# Designing a minibinder against a muskelin N-terminal domain-containing protein

The target was a muskelin N-terminal domain-containing protein from Bilateria, or possibly one domain of it.

Target sequence: WHLGGSDYSAESRALSYTVYKWSSYSSTYLPENILVDKPNDQSSRWSSESNYPPQFLILKLERPAIVQNITYGKYEKTHVCNLKKFKVFGGMSEENMTELLSSGLKNDFNKETFTLKHKIDEQMFPCRFIKIVPLMSWGPSFNFSIWYIELHGVEDPDVVQPCLNWYSKVSLF

Starting binder sequence: MEPLEHELTEEQQRLLQQAMARMTGEQANAFVRYLNSLSREEVDLILATIADDVDDFVDLFLRALRDQARR

A model of the two together, with the target as the first chain:
């Protein structure tokens, strides 16, 4: 309910999204496969067609949100296409995105959660789109796979709308 | 054919043979050269992927080989 700043903005939740655009895919390893966490199913993944840059997925949130975390789910076995290095971008349109994270995954079977950049000058900024850019797989020269993605953050309109109003005034002009 | 520089376990040798049986001689030579460019940990990763699904691995490798040739 109402309290200090951290309590007021603390309700983080799983954010609903669709896979909006993609650079490529191979065989039956479709982009939307990342929506379901099936760690025991090798085919439950998106795979890029090649390692030729750029490779990406663009996710569209159901509602504008302050996106705080991204979680990668993983396959339960070692695989050459398992993702090693990546970048994440986000913003209110595909044309205006900011880099939120540049990081890497361990070569293991445990889910990994990363904090995304969600503030500029102490002001939280909203996203409608999240872009994931794979850069390297653990198998040198192989294409990239992503098995499962969760996004977490704040979509409460009372929190997000003021951020949208601020962002539209400083970004557009 | 270039000799493999890594020592493999008996199981790893069997997996290597399974993958190479699905390749032409020229492709198998390229595969050995690729393996010789890798660290031991990377070779182990390759063999583990083969153990999981050899047909999937061979398709992935041959695709990567074609992509490299197009550059």
């Amino acid at each position: 309910w109402h309290l200090g700043g951290s309590d007021y903005s603390a309700e983080s939740r799983a954010l609903s999204y669709t896979v909006y655009k993609w650079s490529s895919y191979s065989s039956t390893y479709l982009p939307e496969n990342i929506l379901v966490d099936k760690p025991n199913d090798q085919s439950s993944r998106w795979s890029s067609e090649s390692n030729y840059p750029p490779q990406f997925l663009i996710l569209k949130l159901e509602r504008p949100a302050i996106v705080q975390n991204i979680t990668y789910g993983k396959y339960e076995k070692t695989h050459v296409c398992n993702l090693k290095k990546f970048k994440v971008f986000g913003g209110m349109s595909e044309e205006n995105m900011t880099e939120l994270l540049s990081s890497g995954l361990k070569n293991d079977f445990n889910k990994e959660t990363f904090t995304l950049k969600h503030k500029i000058d102490e002001q939280m900024f909203p996203c409608r789109f999240i872009k994931i850019v794979p850069l390297m797989s653990w198998g040198p020269s192989f294409n990239f796979s992503i098995w499962y993605i969760e996004l977490h953050g704040v979509e409460d309109p009372d929190v997000v709308q003021p951020c949208l109003n601020w962002y539209s005034k400083v970004s557009l002009f | 054919m270039e000799p493999l520089e890594h020592e493999l376990t008996e199981e790893q040798q069997r997996l290597l043979q399974q993958a190479m049986a699905r390749m032409t001689g020229e492709q198998a030579n390229a595969f050995v050269r690729y393996l010789n460019s890798l660290s031991r940990e990377e070779v182990d990763l390759i063999l583990a992927t083969i153990a999981d699904d050899v047909d999937d691995f061979v398709d992935l490798f041959l695709r990567a080989l074609r992509d490299q040739a197009r550059r």

Every structure and change in binding described here was computed rather than measured.

## Mutant 1: p.Ala48Trp + p.Phe61Asn

Binder Ala48, in helix 3, rested against target Thr78, and binder Phe61, in helix 4, against target Phe142. In the prediction, this pair seemed to hurt binding badly, so the starting design was kept.

The mutant could not be placed reliably on the target. Tryptophan may have been too bulky beside Thr78, or asparagine too polar for the Phe142 ring, but the two effects could not be separated.

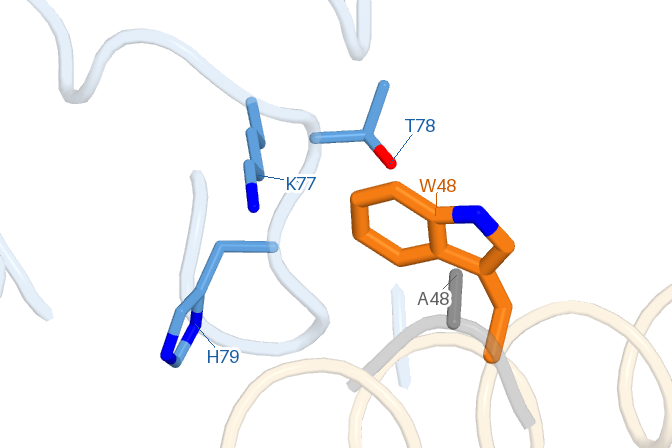
The p.Ala48Trp substitution, with the old side chain in gray, the new one in orange, and target Lys77, Thr78 and His79 in blue. Here and below, any dashes link polar atoms that lie close in one sampled model; the text counts only contacts that most of the models share.

## Mutant 2: p.Tyr34Phe + p.Phe57Ile

Binder Tyr34, in helix 2, hydrogen-bonded to the backbone of target Pro140. Both it and binder Phe57, in helix 4, touched target Phe142. As a result of these substitutions, predicted affinity was lost, and neither was retained.

No dependable binding arrangement emerged. Phenylalanine lacks the hydroxyl needed for that hydrogen bond, and isoleucine offers Phe142 no aromatic face, so either change could have contributed.

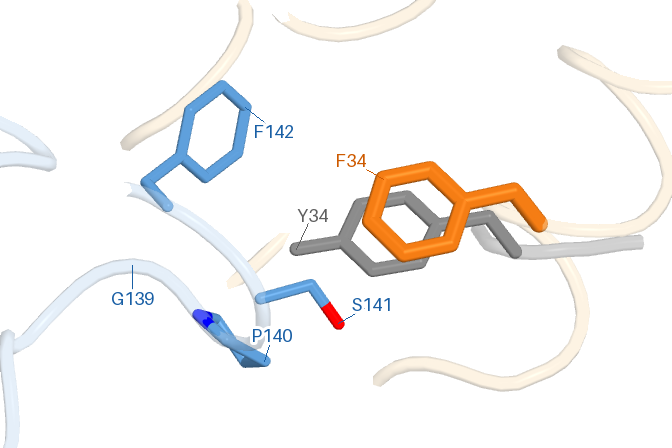
The p.Tyr34Phe substitution beside target Gly139, Pro140, Ser141 and Phe142.

## Mutant 3: p.Phe57Ile + p.Arg70Asp

Binder Phe57, the neighbor of target Phe142, was replaced again, now with Arg70, which sat late in helix 4 without a stable target contact. Here the pair lowered predicted binding, leaving the starting design in place.

The binder's placement was again uncertain. Because mutants 2 and 3 shared p.Phe57Ile, the missing ring was a plausible common cause, although that substitution was never tested alone.

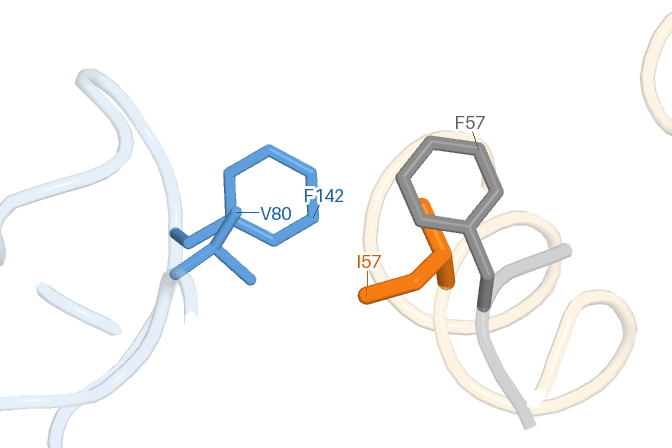
The p.Phe57Ile substitution with target Val80 and Phe142.

## Mutant 4: p.Glu42Asp

Binder Glu42, in helix 3, lay against target Pro140. Shortening it to aspartate seemed to hurt modelled binding, and glutamate stayed.

Asp42 still reached Pro140, but binder Ala48 lost contact with target Thr78. Since the charge was unchanged, the shorter side chain may have altered how helix 3 settled on the target.

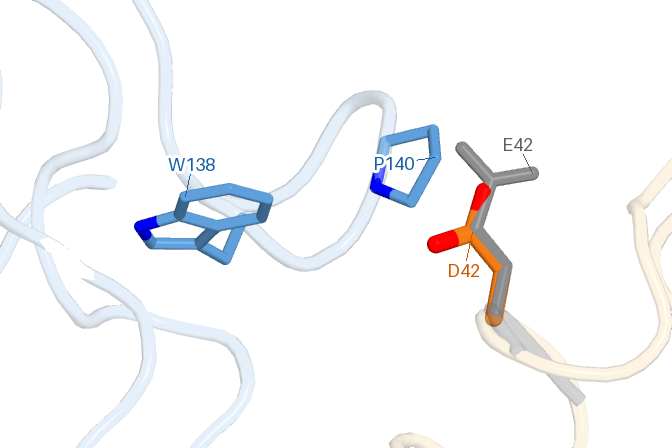
The p.Glu42Asp substitution near target Trp138 and Pro140.

## Mutant 5: p.Asp52Asn

Binder Asp52, in helix 3, touched and hydrogen-bonded to target Tyr75 and formed a salt bridge with target Lys77. As a result of p.Asp52Asn, predicted affinity was gained, and this mutant became the best design so far.

Asn52 leaned against Lys77 and hydrogen-bonded to the backbone of target Thr78. Unlike a carboxylate, an amide can donate a hydrogen bond, and it costs less to withdraw from water. Those advantages may have outweighed losing the salt bridge and, elsewhere, contacts with target Asn51, His79 and Val80.

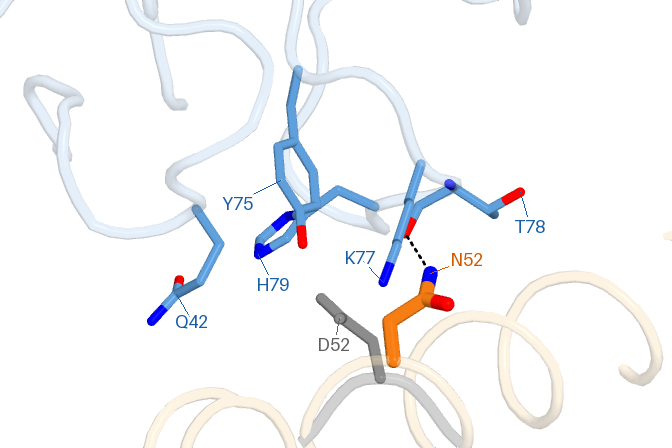
The p.Asp52Asn substitution among target Gln42, Tyr75, Lys77, Thr78 and His79.

## Mutant 6: p.Thr49Asn

Binder Thr49, in helix 3, touched target Val80 and hydrogen-bonded to its backbone. Here p.Thr49Asn kept predicted binding about steady and was not adopted.

Asn49 bonded to the backbone of target Thr78 instead and touched target His79 and Val80, while binder Ala48 parted from Thr78. Exchanging one backbone bond for another was apparently an even trade.

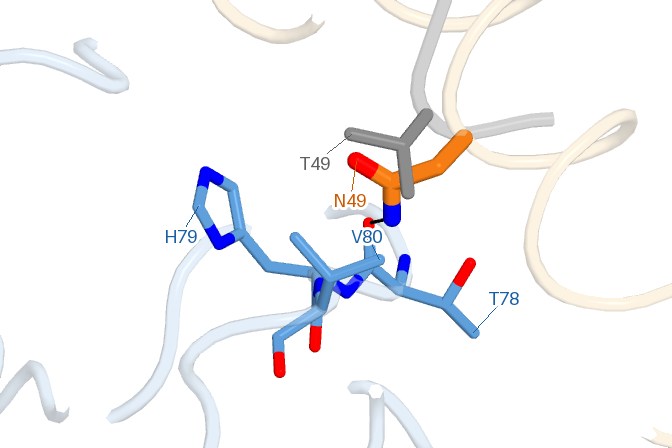
The p.Thr49Asn substitution beside target Thr78, His79 and Val80.

## Mutant 7: p.Asp56Tyr

Binder Asp56, in helix 4, sat among polar target residues, forming a salt bridge with Arg45, hydrogen-bonding to Tyr29 and His79, and touching Gln42. Tyrosine seemed to hurt computed binding severely and was discarded.

The prediction gave no trustworthy complex. A large, neutral ring probably could not replace a compact carboxylate in that network.

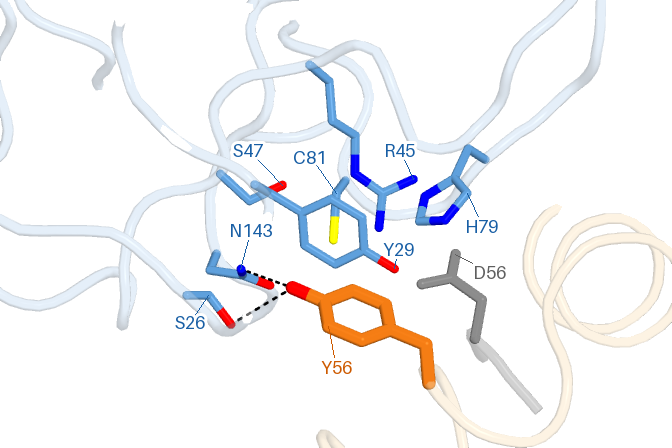
The p.Asp56Tyr substitution with target residues including Tyr29, Arg45 and His79.

## Mutant 8: p.Ala48Asp + p.Leu60Ala

Binder Ala48 touched target Thr78, while binder Leu60, in helix 4, lay against target Cys81 and Phe142. With these substitutions, predicted affinity was gained, and both joined Asn52 in the best design so far.

Asp48 still touched Thr78, and Ala60 kept only Phe142. New contacts joined binder Thr49 to target His79, binder Phe57 to target Val80, and binder Arg63 to target Ser26. Removing leucine's bulk may have let neighboring residues settle closer, although Asp48 could also have contributed.

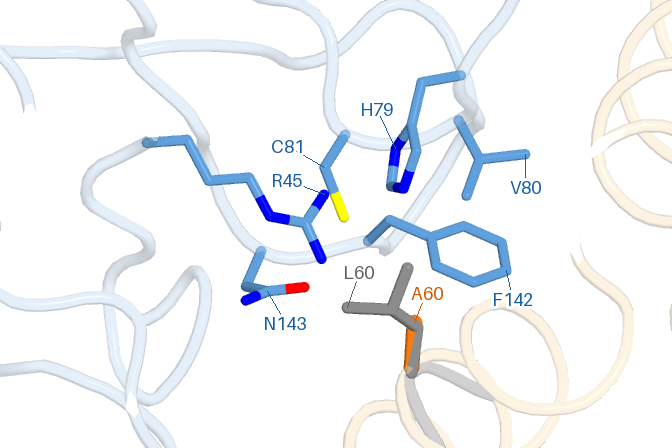
The p.Leu60Ala substitution with target residues including Val80, Cys81 and Phe142.

## Mutant 9: p.Asp53Arg + p.Asp56Glu

Binder Asp53, in a loop, only grazed target Gln42, whereas binder Asp56 held its network with target Tyr29, Gln42, Arg45 and His79. Here the pair lowered predicted binding sharply, and both aspartates were kept.

No reliable bound structure was available to inspect. Glutamate may have carried its charge too far for the network, or Arg53 may have been repelled by target Arg45.

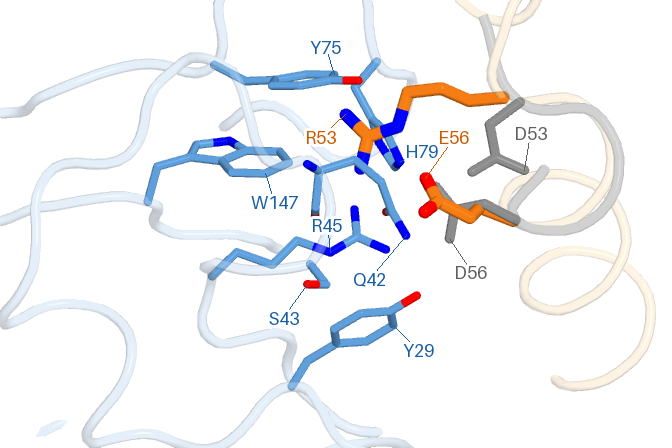
The p.Asp53Arg + p.Asp56Glu mutant laid onto the earlier design's pose, near target Tyr29, Gln42, Arg45 and His79.

## Mutant 10: p.Arg63Gln + p.Asp67His

In helix 4, binder Arg63 touched target Ser26 and Glu49, and binder Asp67 touched target Ser50. Replacing both seemed to hurt predicted binding greatly, so neither change was carried forward.

Gln63 hydrogen-bonded to Ser26 and the Glu49 backbone, His67 touched target Ser50 and Tyr52, and binder Thr49 lost target His79. These contacts did not explain so large a decline, though removing a positive charge near Glu49 may have mattered.

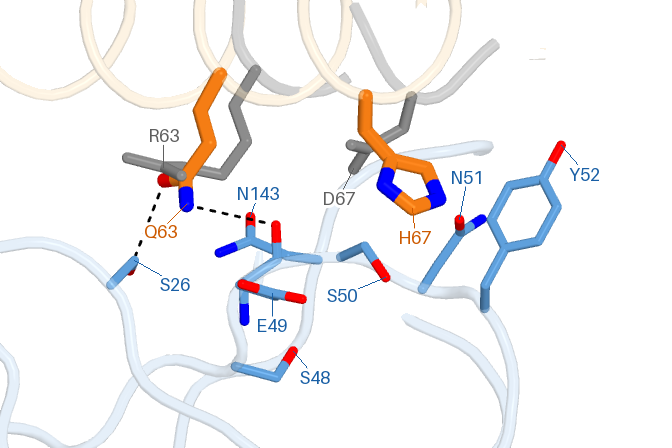
The p.Arg63Gln + p.Asp67His substitutions near target Ser26, Glu49, Ser50 and Tyr52.

## Mutant 11: p.Asp48Ala + p.Phe61Met

Binder Asp48, against target Thr78, returned to alanine, while binder Phe61, against target Phe142, became methionine. As a result, computed affinity was gained, and the best design so far now carried Asn52, Ala60 and Met61.

Ala48 had no lasting target contact, and Met61 still touched Phe142. Binder Arg63 gained a salt bridge with target Glu49 and contact with target Asn143. Binder Thr49 reached target Thr78 but lost its backbone bond to Val80, and binder Phe57 left Phe142. Flexible methionine may have fitted the ring more easily, but removing the charge at position 48 was another possible cause.

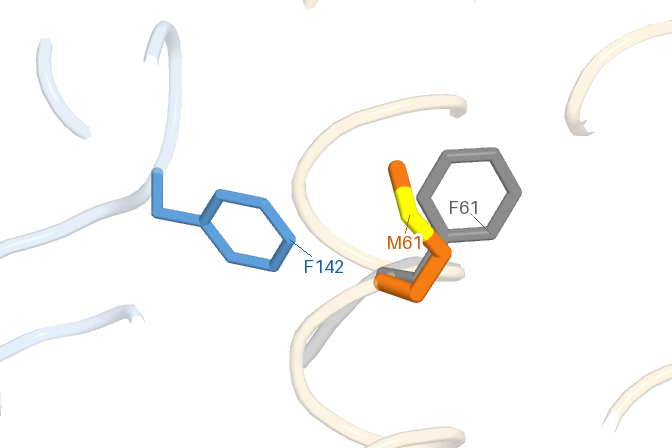
The p.Phe61Met substitution beside target Phe142.

## Mutant 12: p.Asn52Asp

Binder Asn52 touched target Lys77 and hydrogen-bonded to the backbone of target Thr78. Here restoring aspartate lowered predicted binding steeply, and asparagine remained.

Asp52 recovered the Lys77 salt bridge and the hydrogen bond to target Tyr75, but gave up the backbone bond. Packing also shifted: binder Leu45 gained target Thr78, His79 and Val80, while binder Thr49 and Phe57 lost Thr78 and Val80, respectively. Together with mutant 5, this suggested that a neutral amide bonded to the backbone suited this site better than a charge pair.

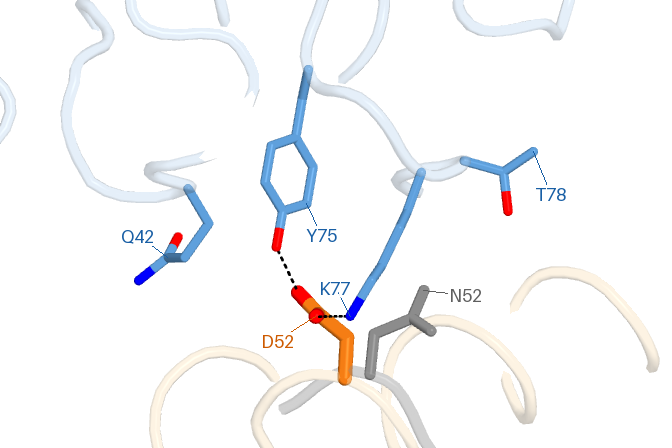
The p.Asn52Asp substitution among target Gln42, Tyr75, Lys77 and Thr78.

## Mutant 13: p.Thr49Phe + p.Met61Phe

Binder Thr49 lay along target Thr78, His79 and Val80, and binder Met61 against target Phe142. Phenylalanine at both positions seemed to hurt modelled binding, and the mutant was set aside.

Phe49 kept those neighbors and also reached target Asn107 and Trp138, while binder Phe57 and Phe61 both touched Phe142. However, binder Ile46 lost Phe142, and binder Asp56 lost target Tyr29 and Gln42. The added bulk may have displaced more useful contacts, though neither ring could be blamed alone.

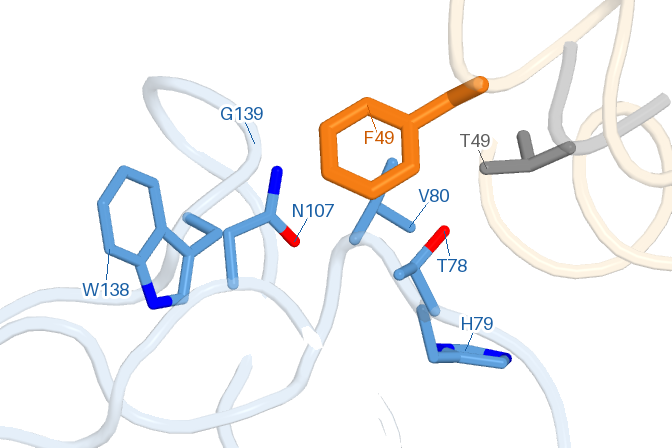
The p.Thr49Phe substitution near target Thr78, His79, Val80, Asn107 and Trp138.

## Mutant 14: p.Ala60Val + p.Ala64Met

Binder Ala60 and Ala64, a turn apart in helix 4, both touched target Phe142. As a result of enlarging them, predicted affinity was gained, and both substitutions entered the best design so far.

Val60 touched target Cys81 and Phe142, and Met64 touched target Ser141 and Phe142. Among other shifts, binder Phe57 regained Phe142 and binder Thr49 its backbone bond to target Val80, although binder Asp56 lost its bond to target Tyr29. Together, the larger side chains probably enclosed Phe142 more fully, but their separate contributions were unknown.

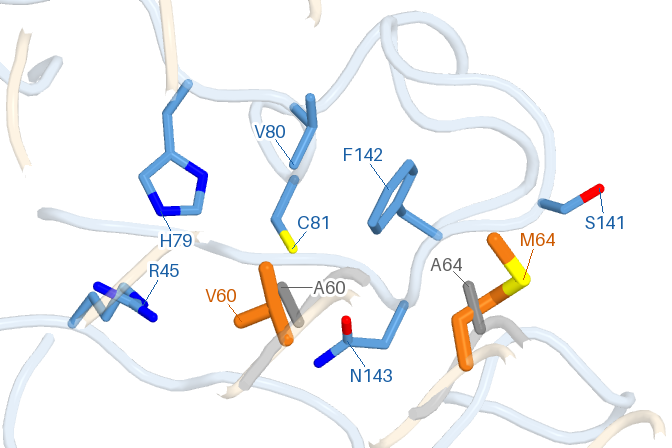
The p.Ala60Val + p.Ala64Met substitutions with target residues including Cys81, Ser141 and Phe142.

## Mutant 15: p.Tyr34Phe + p.Asp56Phe

Binder Tyr34 touched target Pro140 and Phe142 and bonded to the Pro140 backbone, while binder Asp56 engaged target Gln42, Arg45 and His79. Here the pair lowered computed binding greatly and was rejected.

Phe34 retained only Phe142. Phe56 touched target Tyr29, Arg45, Ser47, His79 and Cys81 without forming polar bonds, and binder Asp53 took over the Arg45 salt bridge. The new contacts apparently could not compensate for the polar bonds lost at one or both positions.

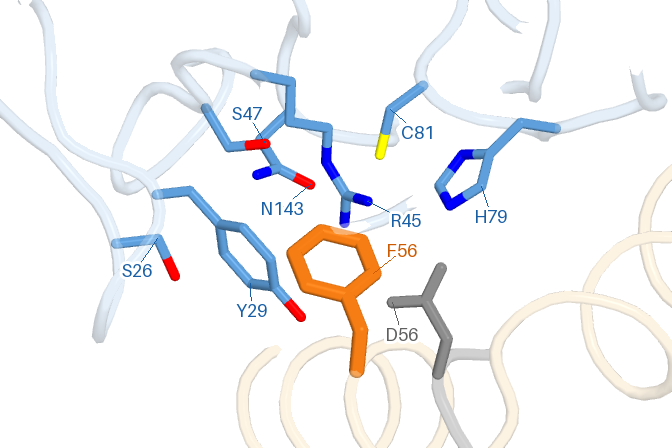
The p.Asp56Phe substitution near target Tyr29, Arg45, Ser47, His79 and Cys81.

## Mutant 16: p.Asn52Asp + p.Arg63Asn

Binder Asn52 engaged target Lys77 and the Thr78 backbone, and binder Arg63 touched target Ser26. With these substitutions, much predicted affinity was lost, and the best design so far stood.

Asp52 again traded the backbone bond for interactions with target Tyr75 and Lys77. Asn63 bonded to the backbone of target Glu49, and binder Asp53 and Asp56 gained hydrogen bonds to target Gln42 and Tyr29, respectively. Given mutant 12, Asp52 could have accounted for the decline, leaving the effect of Asn63 unresolved.

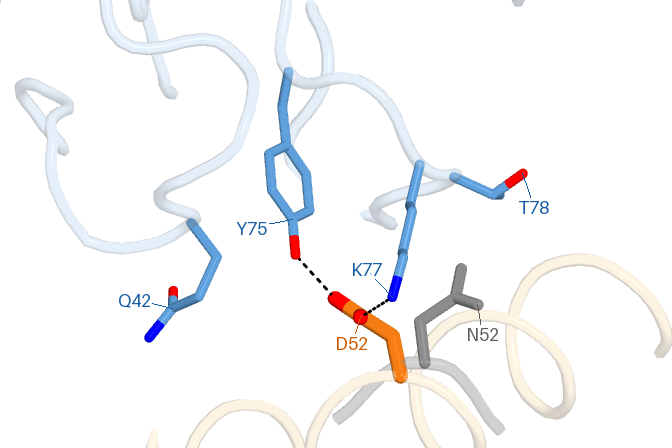
The p.Asn52Asp substitution beside target Gln42, Tyr75, Lys77 and Thr78.

## The final design

The overall best was mutant 14, which differed from the start by p.Asp52Asn + p.Leu60Val + p.Phe61Met + p.Ala64Met. Its interface was modelled with confidence, and its predicted binding was far better than the starting design's.

Final sequence: MEPLEHELTEEQQRLLQQAMARMTGEQANAFVRYLNSLSREEVDLILATIANDVDDFVDVMLRMLRDQARR

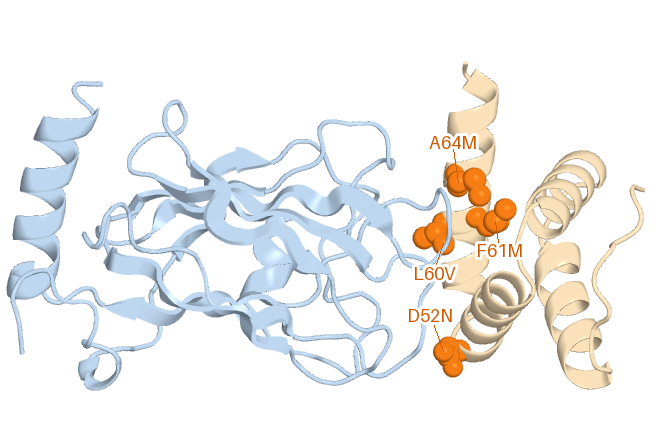
The whole final complex, with the target in pale blue, the binder in pale orange, and side chains that differ from the start as orange spheres.

## What the target wanted from a binder

The predictions favored a hydrophobic cradle around target Phe142, built from binder Tyr34, Ile46, Phe57, Val60, Met61 and Met64. They leaned toward aromatic rings at positions 34 and 57, a compact nonpolar residue at 60, and flexible ones at 61 and 64, although all this evidence came from paired substitutions. Nearby, binder Leu38 and Glu42 covered target Pro140, whose backbone bonded to the Tyr34 hydroxyl, and binder Leu45 lay against target Thr78 and Trp138.

Among polar residues, the clearest preferences were for asparagine at binder position 52, facing the target's Thr78 backbone, and aspartate at 56, facing target Arg45 and His79. Binder position 49 accepted threonine or asparagine, both of which bonded to the target's backbone.

The predictions disfavored aspartate at binder positions 42 and 52 and an aromatic ring at 56. Less certainly, they argued against bulky rings at 48 or 49, glutamate at 56, asparagine at 61, and replacing Arg63. Throughout, an added contact or salt bridge was no guarantee of better predicted binding.